# Designing a nanobody against quinol monooxygenase YgiN

The starting design is a 116-residue nanobody with no well-defined seat on its target, quinol monooxygenase YgiN from Seleniivibrio. All structures and binding effects here are computed estimates, plausible but never measured.

Target sequence: MFIIHVKATLKEGYAEKFLNGLLNVRPDVLKEDGCREYTITILGDQVFCFEIWESDAHLDAHMKQPYMVEFFEKSKDWHEKDIEIKKYEVAQ

Starting design: QLQLVESGGGLVQAGGSLRLSCTASGSIFDAGWFRQGPGKEREFVAYISLGGADTYYADSVKGRFTISRDNAKNTLYLQMNSLKSEDTAVYYCAARRIGGPEFSVWGKGTRVTVSS

Computed backbone of the complex, before any changes:
């Protein structure tokens, strides 16, 4: 089990589009096997996602979901900086 | 900008081992190792998914090389065992950004020389 913390810094005018895109897929993501948390927040031009996954395999399966692939392709040119991803092990 | 820096290359005798590292200046998504031998085109060596559950190897290195990653350190590894003279090459790490094209971020490479 681990935590994923995503920080996206969007170009001017794209942060709300990115937020809404993630909110649109969130109901499906929460139904995915191994998803324990998927919370999105916004501050200015930055969008944050706090995620909890049961295993590395569950995260990899998530990244292959058609709705995730489609969203990442749609949004690929909206970013001001490369997406930042941090992974933390959960102490059990 | 995301930067990748390889290390761990050097001179080793055939049958020996080396471990290559690739340190990223930020988060990397799917990642891999490529190599270019003297007078040859760059070729695929190994691939690893973001979560690390999916790995693939070129047939020429399967069973001898192991790719791994430590996402907390933004670091990619290549363990190279049972080295052969044919493994002599400049080894490059490469990464894909989320939503981005194929391997679009490349390191400058680290040289591996395998002597007889």
């Amino acid at each position: 089990m681990f935590i994923i913390h995503v920080k996206a810094t969007l170009k001017e005018g794209y942060a709300e589009k990115f937020l809404n895109g993630l909110l649109n897929v969130r109901p499906d993501v929460l139904k995915e096997d191994g998803c324990r948390e998927y919370t999105i927040t916004i501050l200015g031009d930055q969008v944050f996602c706090f995620e909890i996954w049961e295993s590395d395999a569950h995260l990899d399966a998530h990244m292959k979901q058609p709705y995730m692939v489609e969203f990442f392709e749609k949004s690929k040119d909206w970013h001001e900086k490369d997406i930042e991803i941090k992974k933390y092990e959960v102490a059990q | 900008q995301l930067q990748l820096v390889e290390s761990g290359g050097g001179l080793v005798q055939a049958g020996g081992s080396l471990r290559l590292s690739c340190t990223a200046s930020g988060s990397i998504f799917d990642a891999g190792w490529f190599r270019q031998g003297p007078g040859k085109e760059r070729e695929f060596v190994a691939y690893i998914s973001l979560g690390g559950a999916d790995t693939y190897y070129a047939d020429s290195v399967k069973g001898r090389f192991t790719i791994s990653r430590d996402n907390a350190k933004n670091t990619l590894y290549l363990q190279m065992n049972s080295l052969k003279s044919e493994d002599t090459a400049v080894y490059y790490c490469a990464a894909r950004r989320i939503g981005g094209p194929e391997f679009s971020v490349w390191g400058k490479g680290t040289r591996v020389t395998v002597s007889s």

Numbering is sequential along each chain and follows no antibody scheme. Every swap is in the nanobody, whose binding loops are CDR1, CDR2 and CDR3. Each design is made from the best so far, called the parent sequence.

1. Judged against the parent sequence, swapping serine 49 to arginine in CDR2 and glycine 99 to lysine in CDR3 diminishes predicted binding. Both add long, positive side chains, but neither parent nor variant docks reliably, so contacts cannot explain the loss.

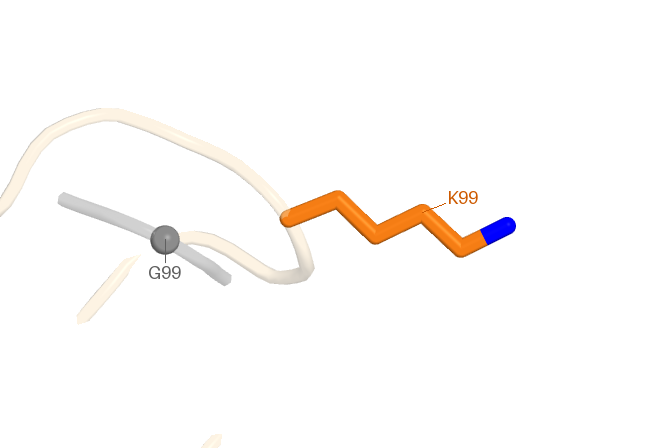
Glycine 99 to lysine, with the old binder laid onto the new pose, old in gray and new in orange; target residues, blue in close-ups, are too distant to draw here. Dashes in these pictures mark polar contacts in a single prediction; the description keeps to bonds found in a majority of the models.

2. As a result of swapping serine 49 to aspartate and CDR3's arginine 97 to serine, predicted affinity decreases. The nanobody becomes more negative and remains unsettled, leaving the cause unclear.

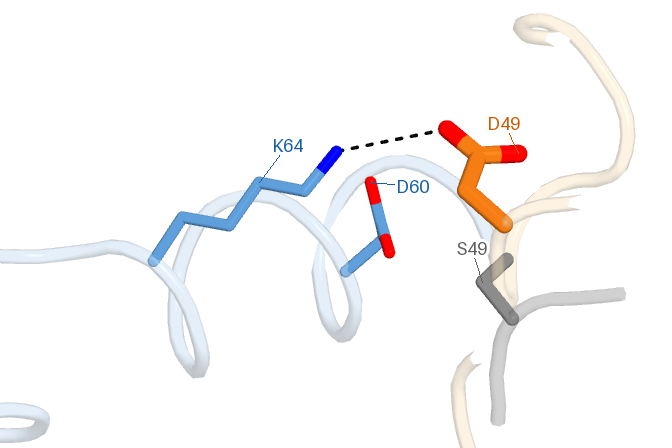
Serine 49 to aspartate, with target Asp60 and Lys64.

3. This design tries glycine 99 to alanine; modelled binding holds about steady. An added methyl group does not establish a pose, and the parent sequence stays.

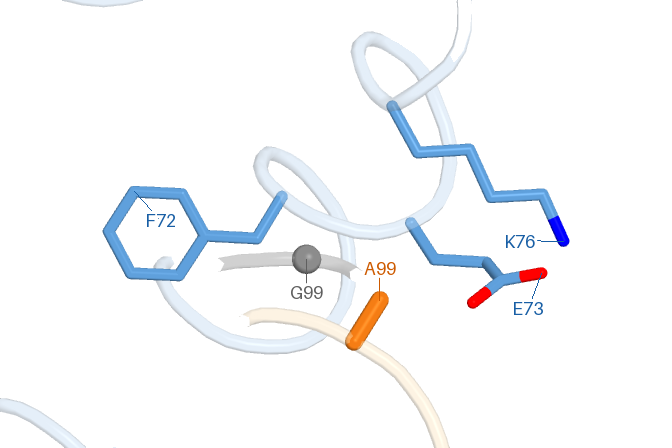
Glycine 99 to alanine, with target Phe72, Glu73 and Lys76.

4. Compared with the parent sequence, serine 49 to phenylalanine with leucine 50 to proline weakens predicted binding. CDR2 gains bulk and a backbone constraint, but there is still no dependable interface to interpret.

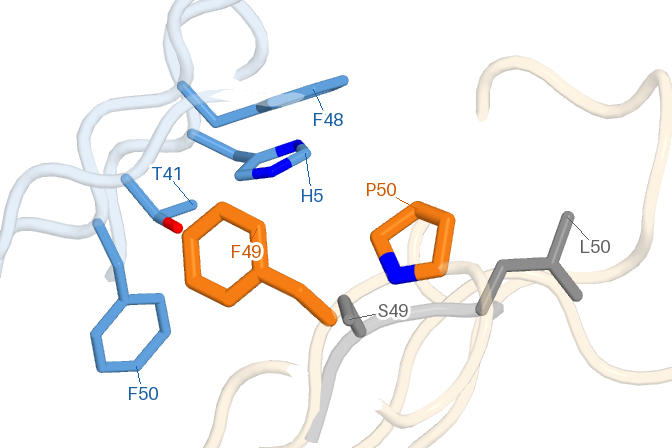
Serine 49 to phenylalanine and leucine 50 to proline, with the old binder laid onto the new pose, beside target His5, Thr41, Phe48 and Phe50.

5. On swapping isoleucine 98 to tyrosine in CDR3, predicted affinity increases greatly. A definite pose appears, with Tyr98 lying against target Phe72, Ser75, Lys76, His79 and Ile83 and hydrogen bonding to Ser75. A broad ring with a polar tip plausibly suits this partly greasy, partly polar patch. This design becomes the parent sequence.

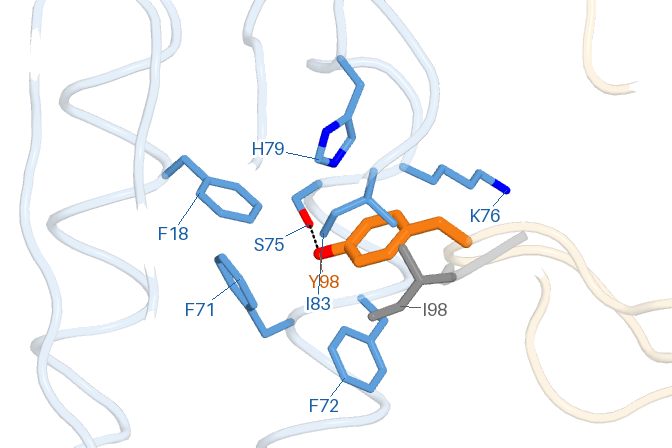
Isoleucine 98 to tyrosine, with target residues including Phe72, Ser75, Lys76, His79 and Ile83.

6. This design tries tyrosine 98 to methionine; modelled binding drops sharply. The pose becomes uncertain again without the tyrosine's packing and its hydrogen bond to target Ser75. Methionine and isoleucine both leave the nanobody unsettled, suggesting that hydrophobicity alone is insufficient here.

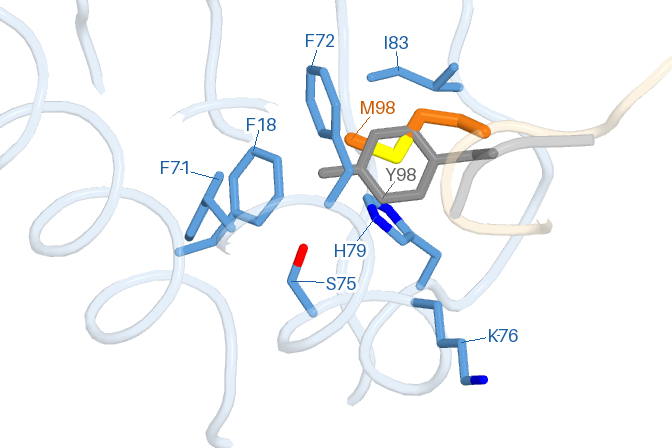
Tyrosine 98 to methionine, with target residues including Phe72, Ser75 and Lys76.

7. Judged against the parent sequence, glycine 51 to methionine with arginine 96 to lysine improves predicted binding. Gly51 offers only a backbone hydrogen bond to target Asp60. Met51 keeps it and packs against the target's helical Asp56, Leu59 and Asp60 and strand residues Phe2 and Lys87. Position 96 makes no lasting contact either way, so a flexible side chain filling space between helix and strands is the likelier cause, though the swaps are not separated. Elsewhere, binder Ser49 meets target Asp60, and binder Asp30 forms a salt bridge with target Lys64 while nearing the like-charged Asp60. Binder Tyr98 loses its Phe72 contact and Ser75 hydrogen bond. Both swaps carry forward.

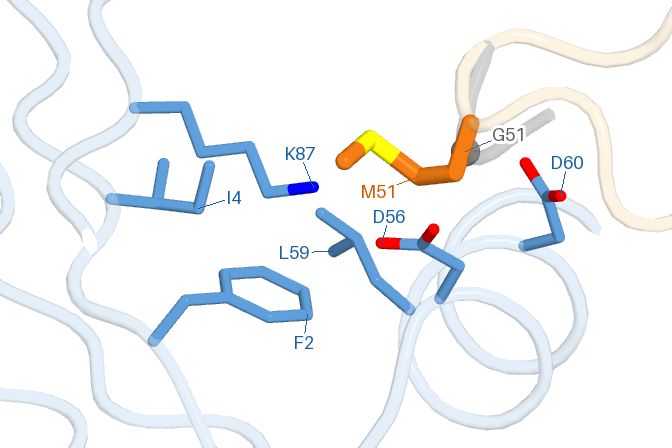
Glycine 51 to methionine, with target Phe2, Ile4, Asp56, Leu59, Asp60 and Lys87.

8. As a result of swapping alanine 53 to arginine and arginine 97 to lysine, predicted affinity decreases steeply. In the parent sequence, Ala53 rests on target Asp56, Ala57 and Asp60, and Arg97 forms a salt bridge with target Asp82. The variant has no clear placement. Arginine may crowd the helix despite its favorable charge, or the shorter lysine may pair poorly with Asp82.

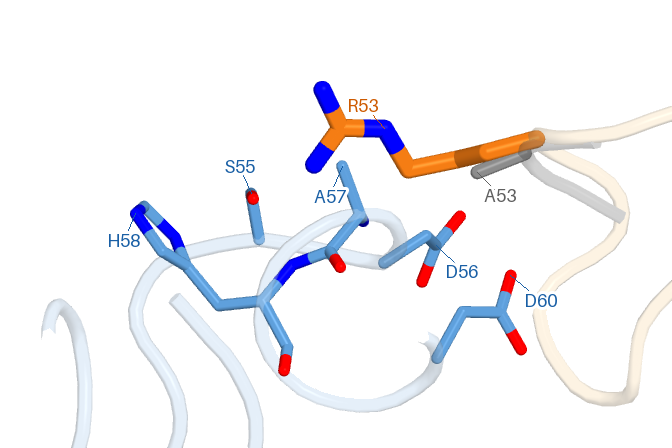
Alanine 53 to arginine, laid onto the earlier pose, with target residues including Asp56, Ala57 and Asp60.

9. This design tries methionine 51 to leucine and glycine 99 to alanine; modelled binding drops heavily. The pose dissolves, taking with it Met51's packing and Gly99's light touch on target Met63, Val69 and Phe72. Branched leucine may fit poorly where methionine threads in, but the alanine could also contribute.

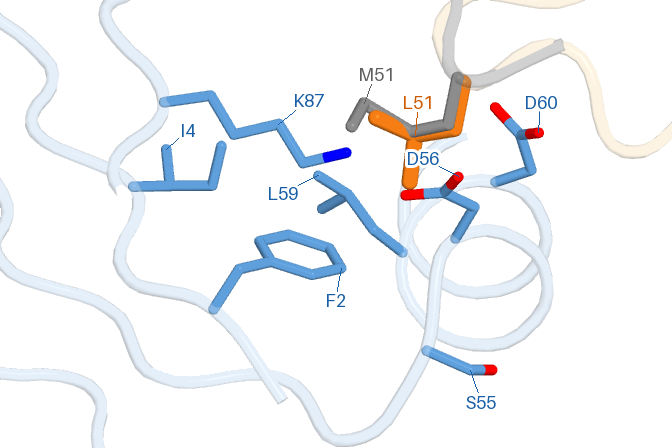
Methionine 51 to leucine, laid onto the earlier pose, with target residues including Phe2, Leu59 and Lys87.

10. Relative to the parent sequence, glycine 52 to alanine with aspartate 54 to serine greatly diminishes predicted binding. Gly52 makes a backbone hydrogen bond to target Asp60, while Asp54 sits near that same negative charge. Removing the repulsion might be expected to help, yet the variant no longer docks reliably. Perhaps the turn needs a backbone shape that glycine adopts most easily.

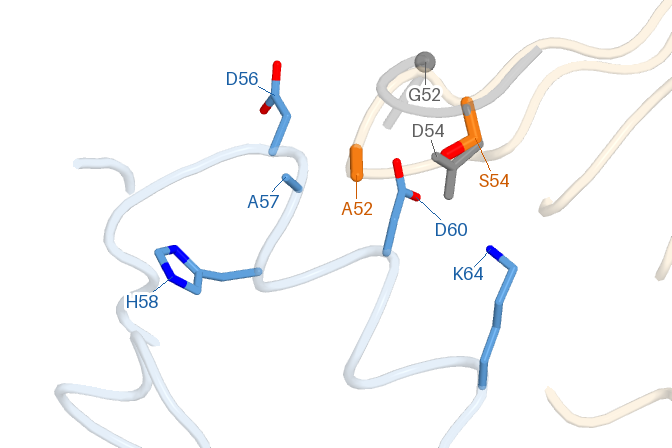
Glycine 52 to alanine and aspartate 54 to serine, laid onto the earlier pose, with target residues including Ala57, Asp60 and Lys64.

11. On swapping tyrosine 98 to arginine and glycine 99 to proline, predicted affinity increases greatly. Tyr98 touches target Lys76, His79 and Ile83 and hydrogen bonds to Asp82, whereas Arg98 lies along Phe72 and Lys76. Pro99 packs against target Met63, Val69 and Phe72, which glycine only grazes, and binder Leu2 gains contact with target Asp82. Proline plausibly covers this hydrophobic patch while stiffening CDR3, and arginine, like tyrosine, combines a packing surface with a polar end. The gain belongs to the pair, and both enter the parent sequence.

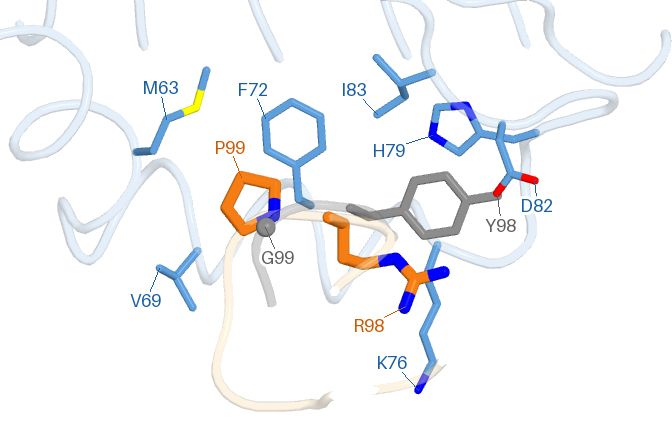
Tyrosine 98 to arginine and glycine 99 to proline, with target residues including Met63, Val69, Phe72 and Lys76.

12. This design tries glycine 52 to arginine and aspartate 54 to arginine; modelled binding drops sharply. Positive charge near target Asp60 looks attractive, but the pose is lost, along with Gly52's backbone bond to that residue. This again fits a need for glycine in the turn, although position 54 changes too.

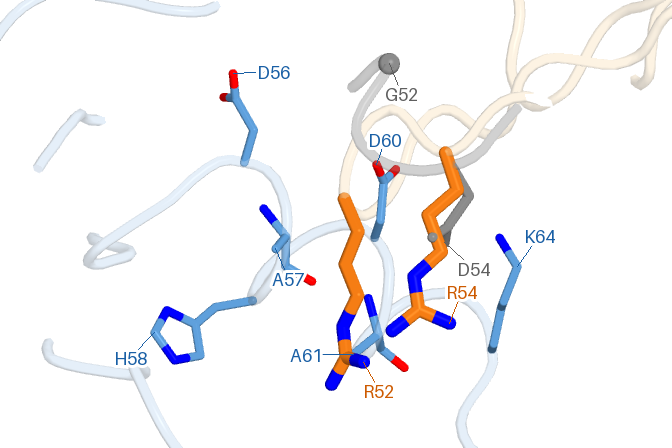
Glycine 52 and aspartate 54 each to arginine, laid onto the earlier pose, with target residues including Asp56, Asp60 and Lys64.

13. Judged against the parent sequence, leucine 50 to proline confers much weaker predicted binding. Both residues touch target Met63, but proline has no amide hydrogen, and the backbone bond to target Asp60 disappears, probably driving the loss. Binder Leu2, Ser27 and Phe29 also lose contact with target Asp82, Glu84 and Ile83, respectively. New contacts from binder Met51 to Met63 and binder Asp54 to target Lys64 do not compensate.

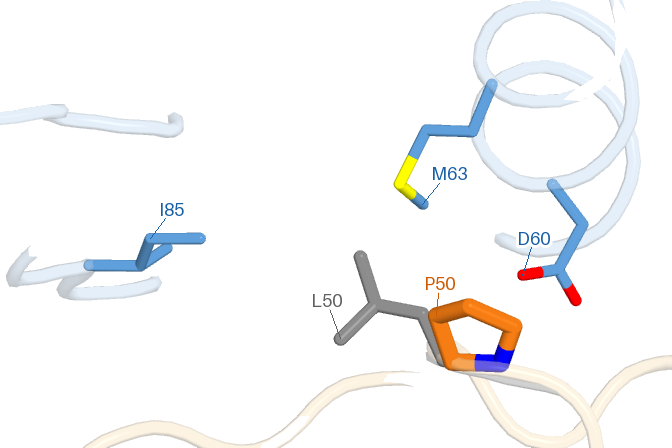
Leucine 50 to proline, with target Asp60, Met63 and Ile85.

14. As a result of swapping phenylalanine 29 to methionine in CDR1, predicted affinity decreases. Phe29 spans target Met63, Ile83 and Ile85, while methionine misses Ile83, suggesting that the ring covers this hydrophobic surface better. Binder Leu2 also leaves target Asp82, and binder Tyr47 loses its hydrogen bond to target Lys64.

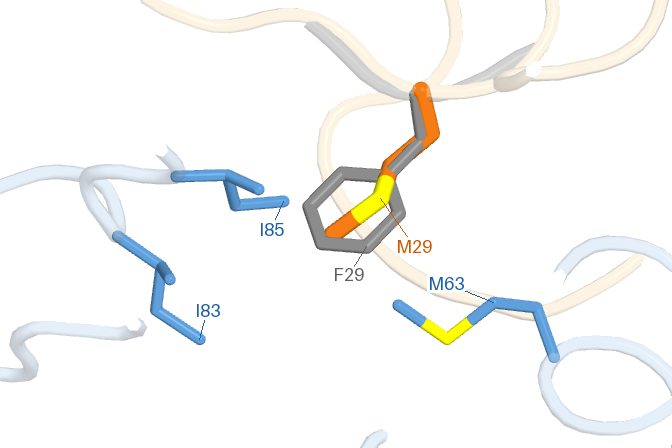
Phenylalanine 29 to methionine, with target Met63, Ile83 and Ile85.

15. This design tries proline 99 to valine; modelled binding drops steeply. Valine keeps target Val69 and Phe72 but loses Met63. Target Lys64 trades its salt bridge with binder Asp30 for one with Asp54, and binder Leu2 loses its contact. Valine is hydrophobic and similar in size, so proline's ring shape or backbone constraint probably matters.

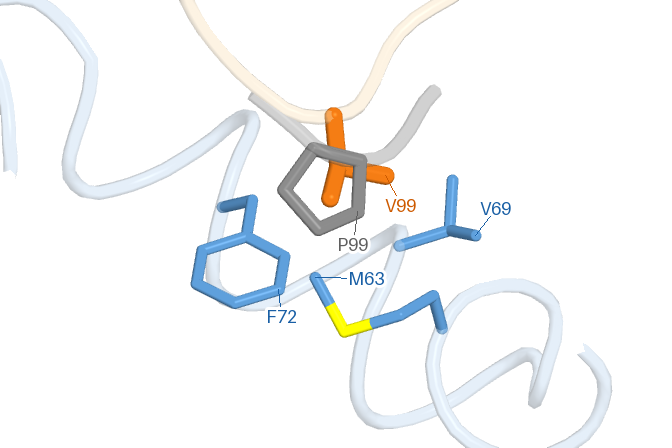
Proline 99 to valine, with target Met63, Val69 and Phe72.

16. Compared with the parent sequence, phenylalanine 29 to leucine with methionine 51 to arginine greatly diminishes predicted binding. No trustworthy pose remains. Leucine offers less surface to target Met63, Ile83 and Ile85, and arginine brings charge to methionine's place beside target Phe2, Leu59 and the positive Lys87. Either could be responsible.

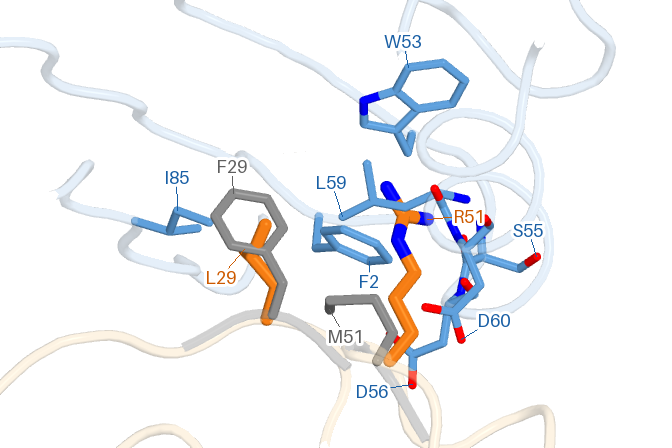
Phenylalanine 29 to leucine and methionine 51 to arginine, laid onto the earlier pose, with target residues including Phe2, Leu59 and Ile85.

17. On swapping proline 99 to alanine, predicted affinity decreases sharply. Alanine retains target Met63 and Phe72 but misses Val69. Target Lys64 loses its bonds to binder Asp30 and Tyr47 and pairs with Asp54. A smaller, less constrained residue seems to unsettle the interface beyond its own patch.

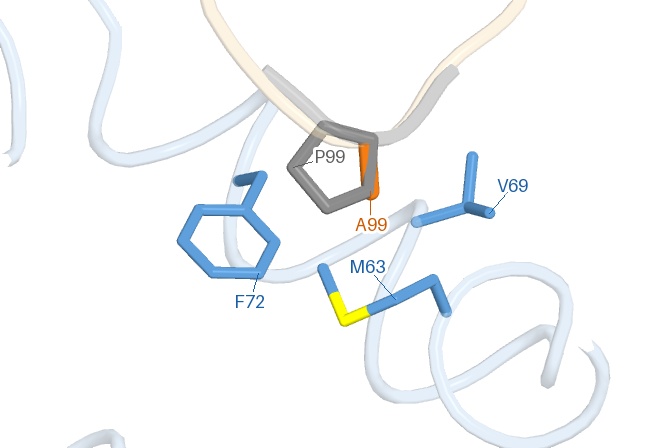
Proline 99 to alanine, with target Met63, Val69 and Phe72.

18. This design tries serine 27 to threonine and proline 99 to leucine; modelled binding drops heavily. In CDR1, Thr27 keeps serine's packing and hydrogen bond with target Ile85 but loses Glu84. Leu99 touches target Met63 and Phe72 yet misses Val69 despite its size. Binder Leu2 and Phe29 lose target Asp82 and Ile83, and Lys64 again switches to binder Asp54. This resembles the other replacements of Pro99, though threonine may add to the cost.

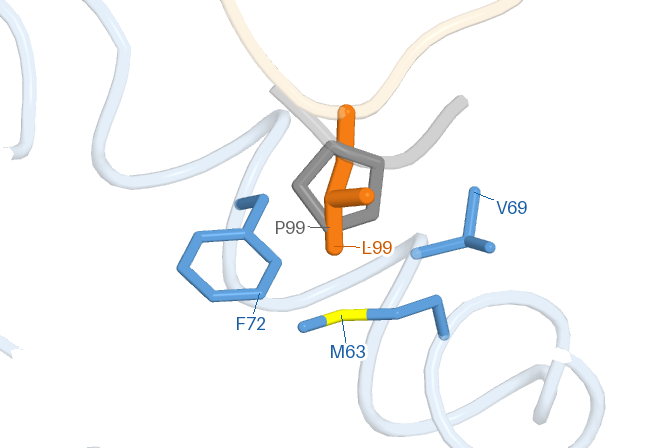
Proline 99 to leucine, with target Met63, Val69 and Phe72.

19. Judged against the parent sequence, isoleucine 28 to methionine with methionine 51 to glycine confers much weaker predicted binding. Neither residue at 28 touches the target consistently. Gly51 keeps the backbone bond to target Asp60 but gives up all of methionine's packing, the likelier cause. Binder Leu50 gains target Leu59, while binder Leu2 loses its contact and target Lys64 exchanges binder Asp30 for Asp54.

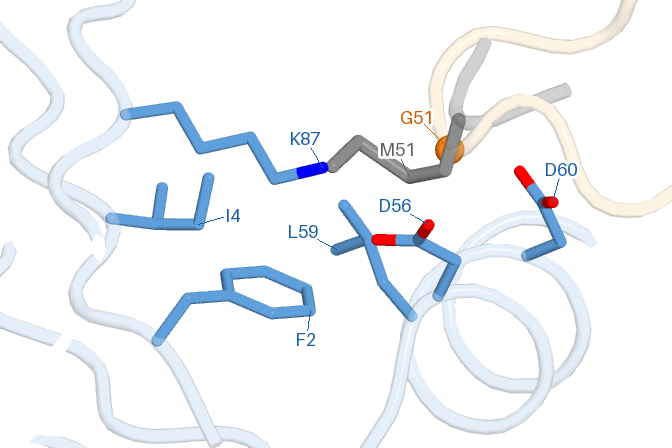
Methionine 51 to glycine, with target Phe2, Ile4, Asp56, Leu59, Asp60 and Lys87.

The best overall is design 11, which differs from the start by Met51, Lys96, Arg98 and Pro99. It has a confidently modelled interface and is predicted to bind far better than the starting design.

Final sequence: QLQLVESGGGLVQAGGSLRLSCTASGSIFDAGWFRQGPGKEREFVAYISLMGADTYYADSVKGRFTISRDNAKNTLYLQMNSLKSEDTAVYYCAAKRRPGPEFSVWGKGTRVTVSS

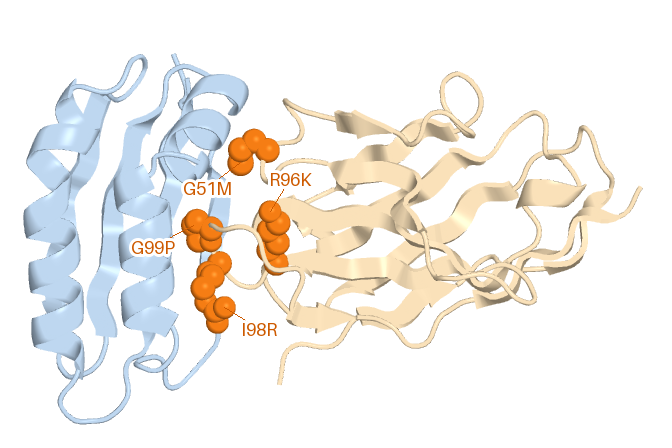
The final complex, with the target pale blue, the binder pale orange and side chains that differ from the start as orange spheres.

The predictions favor a binder that surrounds target Asp60 with hydrogen bonds and covers the neighboring hydrophobic surfaces. CDR2 supplies those bonds through Ser49 and the backbone of residues 50 to 53. It appears to need an amide hydrogen at 50, unbranched and hydrophobic methionine at 51, glycine at 52 and a small residue at 53, though the evidence for 51 to 53 comes from paired swaps.

In CDR3, the predictions favor proline at 99, spanning target Met63, Val69 and Phe72, and a large side chain with a polar end at 98, while Arg97 pairs with target Asp82. In CDR1, aromatic Phe29 links target Met63 to Ile83 and Ile85, Ser27 bonds to the Ile85 backbone, and Asp30 pairs with target Lys64.

They disfavor proline at 50, added bulk in the CDR2 turn, and treating hydrophobic residues as interchangeable at 29, 51 or 99. Charge matching alone is a poor guide: designs adding arginine beside the acidic helix fare badly, and a new salt bridge from binder Asp54 to target Lys64 repeatedly accompanies much weaker predicted binding.